Side-chain substitutions in a minibinder against ribosomal protein bS6

The target was the bacterial small ribosomal subunit protein bS6.

Target sequence: MNKYELTVILEGKATAAKKKSVLETLEKSIKLLEGKIEKTEDWGVKELFHEIRKVKEGLYLHMPFELLAKSIKPLEIKLKAEENILRYLIVRTEAQK

Starting binder sequence: GRRTAAEIIRAVNEEHPGREIAIETDKPPEEAGRPMTREELREFALDFLPVVRENRAAGRHPELAAQIEELLVSILRLLDQ

Nothing was measured experimentally; all structures and binding effects are computational predictions.

In the first trial, G18A+F48I+R60I, applied to the starting binder, yielded a looser predicted binder. F48, in the binder's second helix, had rested against target T7, I9, R87, Y88 and L89, whereas the smaller isoleucine reached only I9. Loop residue 60 lost its backbone hydrogen bond to target E41, and residue 18 stayed peripheral. Lost aromatic packing was a plausible cause, although it was not isolated. The starting binder remained the reference, the best design so far, on which each trial was built.

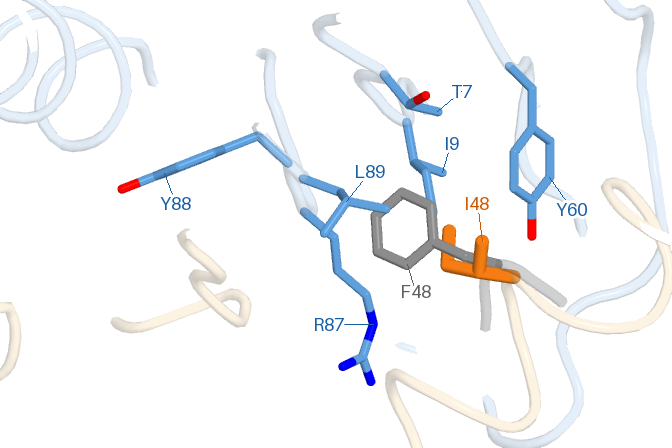
F48I beside target T7, I9, Y60 and R87 to L89, with the old side chain gray, the new one orange and target residues blue. These views use one predicted model apiece and draw its polar contacts as dashes; only those that persist from model to model count as bonds in the text.

V51W+N55K was computed to be unfavorable for binding and was dropped. In the second helix, V51 had fitted against target W43, K46 and Y60, and N55 against W43. The variant could not be placed reliably on the target, so crowding by the bulky tryptophan was only a conjecture.

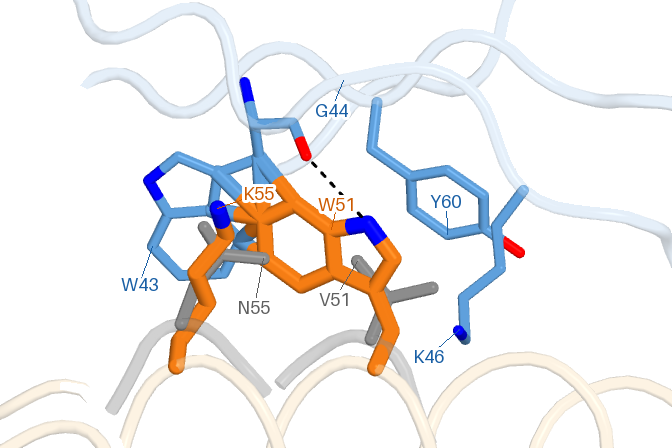
V51W+N55K with target W43, G44, K46 and Y60.

The T25S+F48H+G59R form was predicted to grip the target far less tightly and was discarded. Its position on the target was also uncertain. Strand residue T25 and loop residue G59 had made little or no contact, so suspicion fell on the polar histidine, which replaced a well-packed hydrophobic ring.

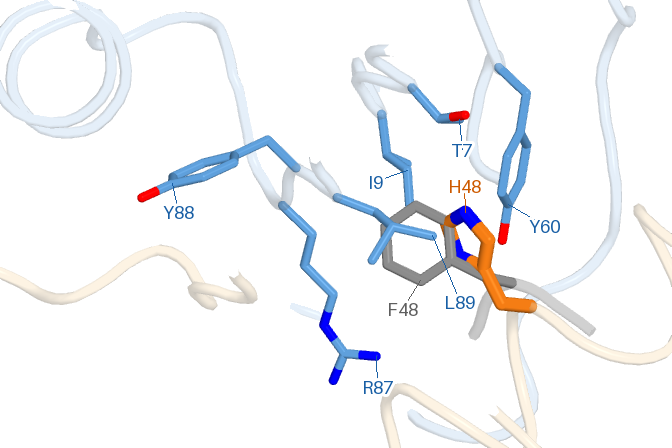
F48H with target T7, I9, Y60 and R87 to L89.

The D26H change seemed to do nothing for predicted binding and was not kept. The loop aspartate had lacked a stable partner, while histidine hydrogen-bonded to target R53, lay against E83 and L86, and paired its backbone with that of L86. Why these additions brought no advantage was unclear.

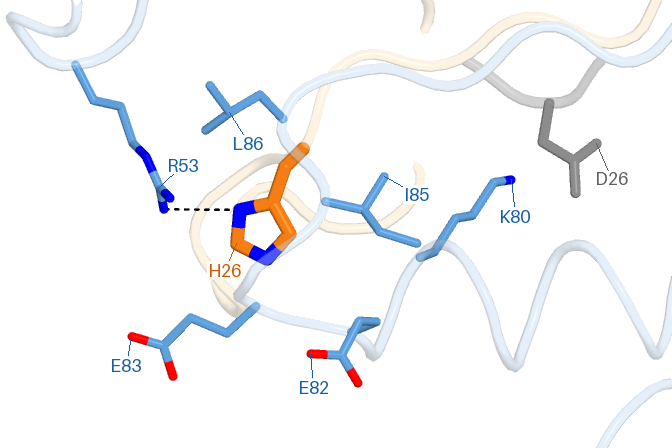
D26H near target R53, E83 and L86, with the old binder superimposed on the new pose.

G18R yielded a binder modelled as equivalent to the reference, which was retained. The loop glycine had only grazed target E94, and arginine formed a salt bridge with it. Ordering a long side chain and partly stripping its water may have offset the attraction.

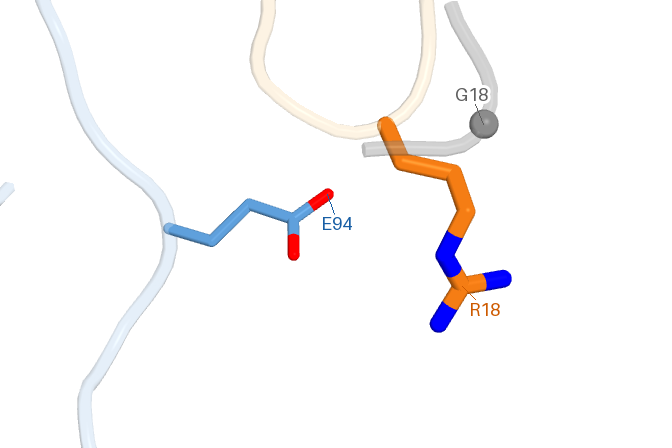
G18R with target E94.

For D26E+F48W+E54Q, the predicted effect was unfavorable, and the reference stood. Binder E26 formed a salt bridge with target R53, while Q54, in the second helix, reduced a salt bridge with target K46 to a hydrogen bond. Tryptophan at 48 reached target V8 and Y60 but left R87, and neighboring binder D47 lost its hydrogen bond to target H50. Either the larger ring or the lost charge could have been responsible.

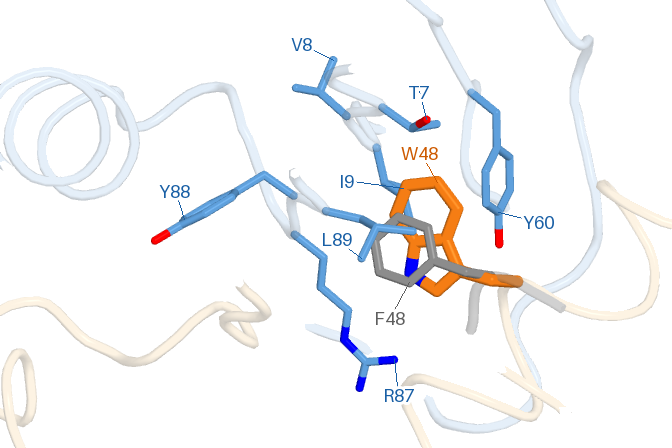
F48W with target T7 to I9, Y60 and R87 to L89.

The A22R+H61R form was predicted to grip the target far more tightly and became the reference. In the binder's strand, A22 had made no lasting contact; R22 lay against target I72, formed a salt bridge with E76 and shared a backbone hydrogen bond with I90. Loop residue 61 exchanged a hydrogen bond to target E38 for salt bridges with E5 and E41. Binder E20 also engaged target R92, and binder I21 and I23 met target L89, although F48 lost some packing. Both arginines thus found acidic partners and the strand appeared better seated, but their separate contributions were unresolved.

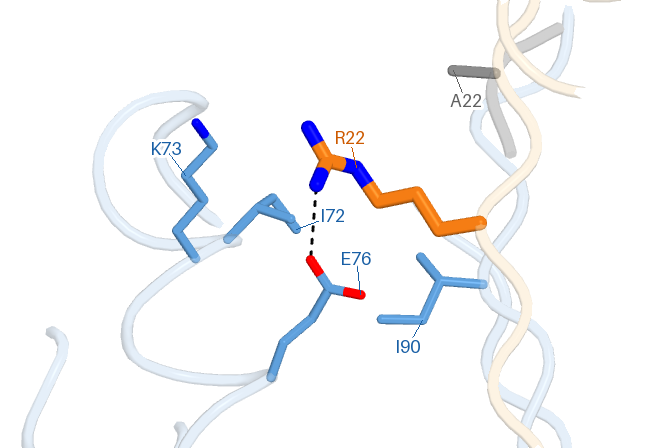
A22R near target I72, K73, E76 and I90, with the old binder superimposed on the new pose.

The F44W+E54D change seemed to leave computed binding as it was and was not adopted. In the second helix, W44 kept the contact with target R87 but traded packing on Y88 and L89 for a hydrogen bond to the Y88 backbone. The shorter D54 preserved the salt bridge with target K46, suggesting that either acid could serve there.

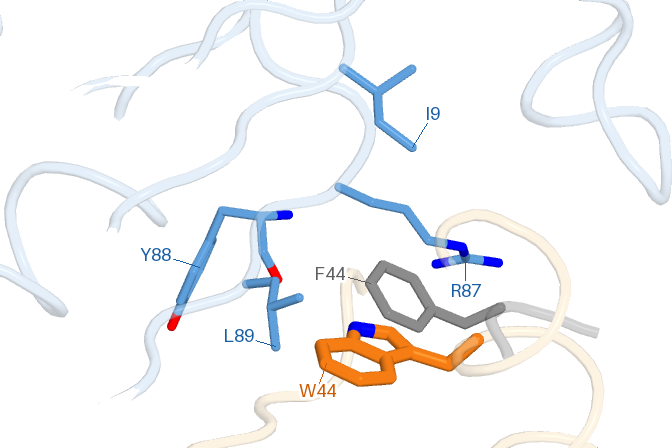
F44W with target I9, R87, Y88 and L89.

D47W yielded a tighter predicted binder and was carried forward. This second-helix aspartate had touched target L48, hydrogen-bonded to the F49 backbone and formed a salt bridge with R87. Tryptophan spread across target L48, F49, H50, I52 and R87, with hydrogen bonds to the H50 backbone and, through its own backbone, to Y60. Covering this largely hydrophobic loop probably outweighed the lost charge pair.

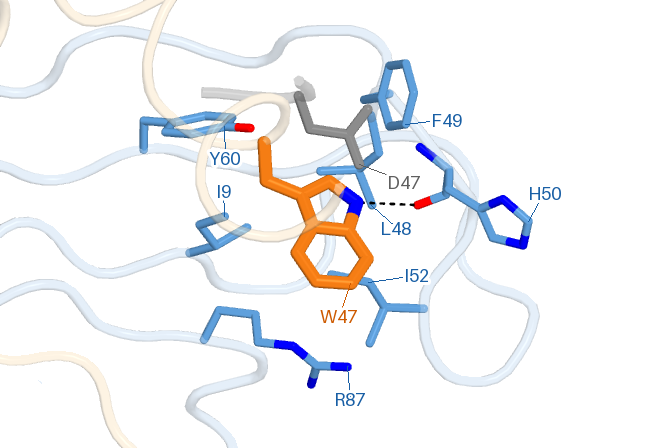
D47W with target L48, F49, H50, I52, Y60 and R87.

E24Y+K27P+V51I was strongly unfavorable in the predictions and was rejected. Tyrosine in the binder's strand gained a backbone hydrogen bond with target Y88 but gave up the salt bridge to K80. Proline in the following loop lost the packing and hydrogen bond that K27 had made with that same lysine, and I51 lacked the valine's contact with target W43. A weakened hold around K80 or the rigidity of proline may have contributed.

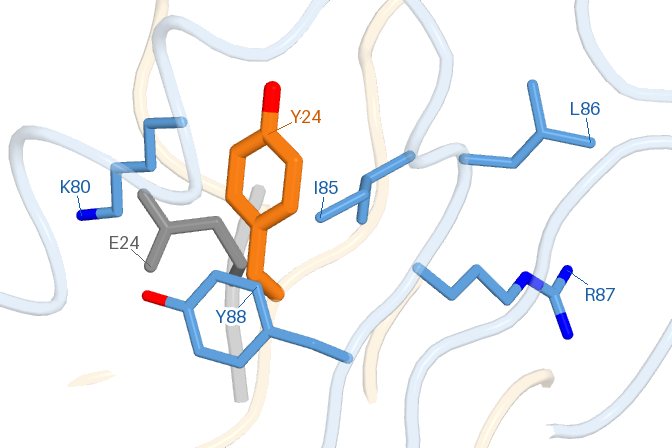
E24Y near target K80 and I85 to Y88, with the old binder superimposed on the new pose.

The R22K+E43V+W47M form was expected to hold the target less tightly and was set aside. K22 kept the packing and backbone pairing of arginine but not its salt bridge with target E76. In the second helix, V43 lost a hydrogen bond to target H50, and M47 no longer reached target F49 or R87. Since each position surrendered something, the penalty may have been shared.

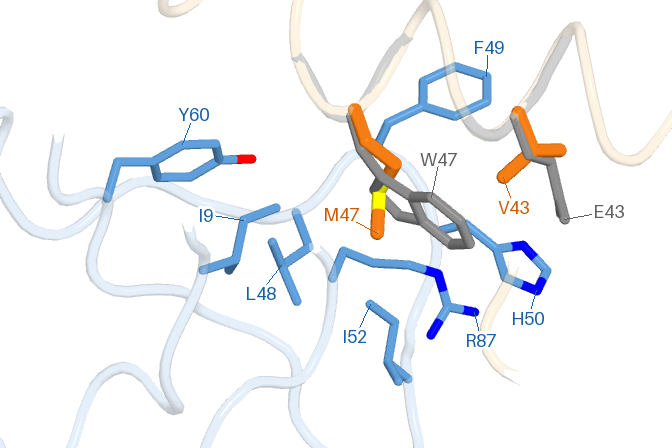
W47M+E43V with target L48, F49, H50, I52 and R87.

The D26N+K27R+V51I change appeared neutral for predicted binding, leaving the reference in place. N26 replaced a salt bridge to target R87 with hydrogen bonds to the I85 and L86 backbone, and R27 let go of target K80. I51 kept the valine's partners, target W43, K46 and Y60. Its tolerance here pointed toward E24Y or K27P in the earlier large decline.

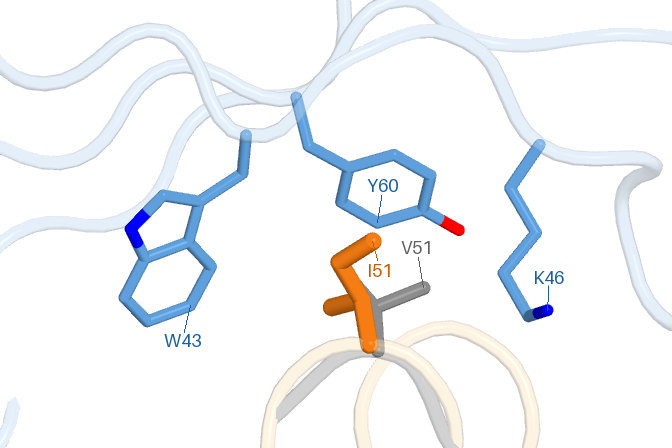
V51I with target W43, K46 and Y60.

F44A+W47D+A65L yielded a binder computed to be tighter, which became the reference. In the third helix, A65 had no regular partner, whereas leucine reached target W43. Residue 44 shifted its contact from target L89 to R87, and the restored D47 regained its salt bridge with R87 while covering less of the target loop. The binder's strand added contacts with target R87, Y88 and L89. Because tryptophan alone had outperformed aspartate at 47, the gain plausibly came from the leucine, the room opened at 44 or the combination.

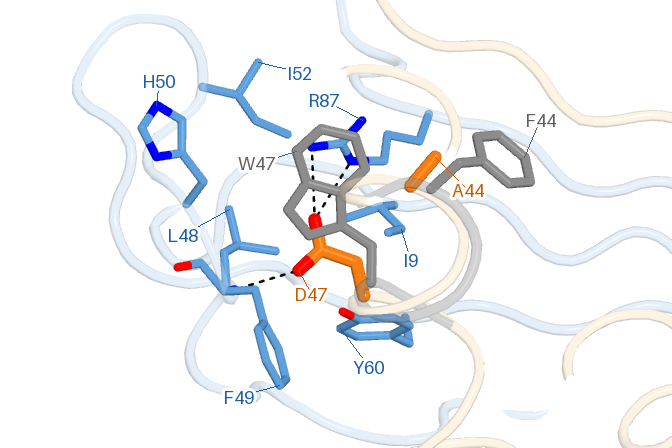
W47D+F44A with target L48, F49, H50, Y60, R87 and L89.

The modelled effect of E20D+I23M+R61F was unfavorable, and it was not retained. In the strand, the shorter D20 lost both the salt bridge and the backbone pairing with target R92, while M23 still met target L89. F61 lay against target E41 and H62 but could not replace the salt bridges with E5 and E41. Lost charge pairing at either site was a likely explanation.

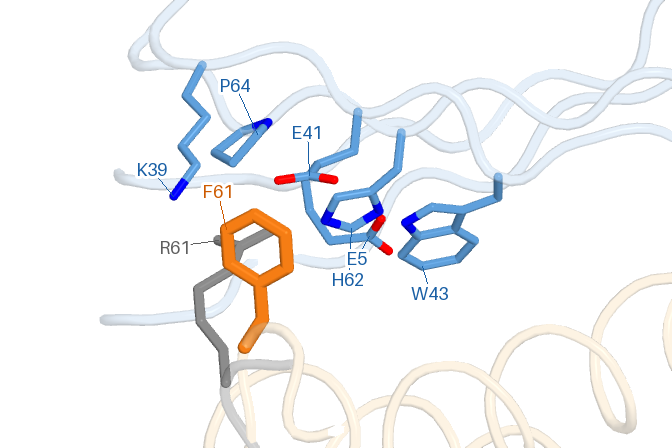
R61F with target E5, E41, W43 and H62.

The E24R+L64V+I68L form was predicted to grip about as tightly as the reference and did not replace it. R24 brought a like charge near target K80 but kept its packing and its backbone bond with target Y88. In the third helix, V64 retained target E5 but lost T93, and L68 preserved contact with E5 and V91. The largely conserved packing may explain the tolerance.

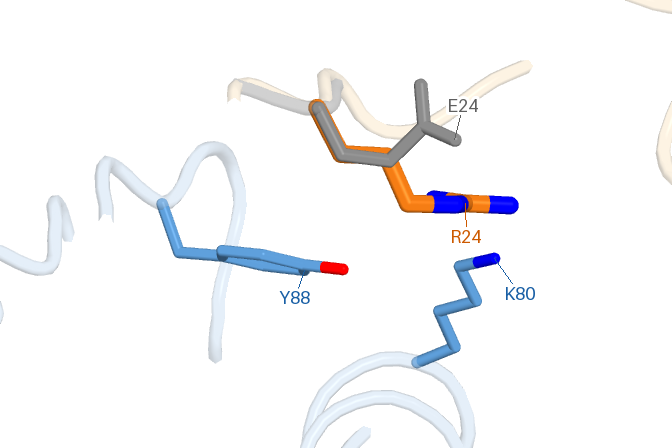
E24R with target K80 and Y88.

The L64A change seemed to make no difference to predicted binding and was not adopted. Alanine still touched target E5 but fell short of T93, suggesting that the rest of the leucine contributed little.

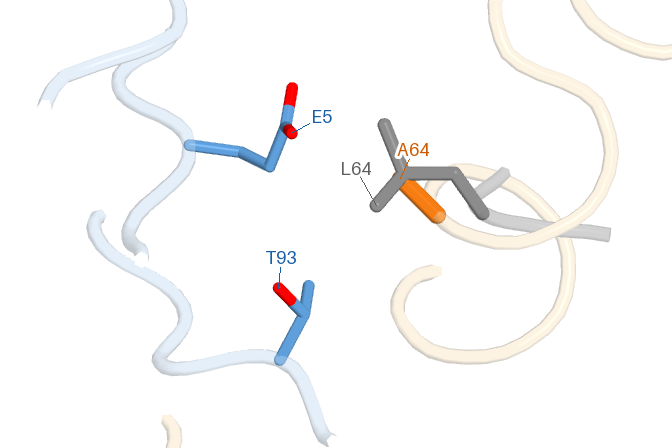
L64A with target E5 and T93.

The best design overall came from the F44A+W47D+A65L trial and differed from the start by A22R+F44A+H61R+A65L. It was predicted to bind far better than the starting binder, with a confidently modelled interface.

Final binder sequence: GRRTAAEIIRAVNEEHPGREIRIETDKPPEEAGRPMTREELREAALDFLPVVRENRAAGRRPELLAQIEELLVSILRLLDQ

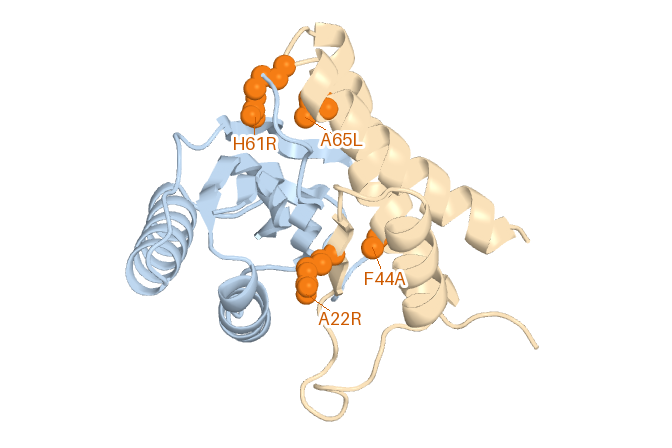
The final complex, with the target pale blue, the binder pale orange and side chains that differ from the start as orange spheres.

Taken together, the predictions favored a binder whose strand, through residues 20, 22 and 24, paired with the backbone of target R92, I90 and Y88, with complementary charges around it. The largest gain came jointly from arginine at 22, facing target E76, and at 61, facing target E5 and E41. Glutamate at 20 suited target R92, and an acid at 54 suited target K46. For packing, the favored design placed phenylalanine at 48 against target T7, I9 and R87 to L89, a compact branched residue at 51 and leucine at 65 against target W43, and aliphatic residues at 21, 23 and 68 on target L89 or V91. Position 47 could use tryptophan to cover the target loop or, alongside A44 and L65, aspartate to pair with target R87.

Extra contacts at binder positions 18 and 26 brought no predicted benefit, and position 64 tolerated a small side chain. The predictions argued against replacing F48, placing tryptophan at 51, removing the charge pairs at 20, 22 and 61, or combining tyrosine at 24 with proline at 27, although each of these cautions rested on substitutions tested in groups.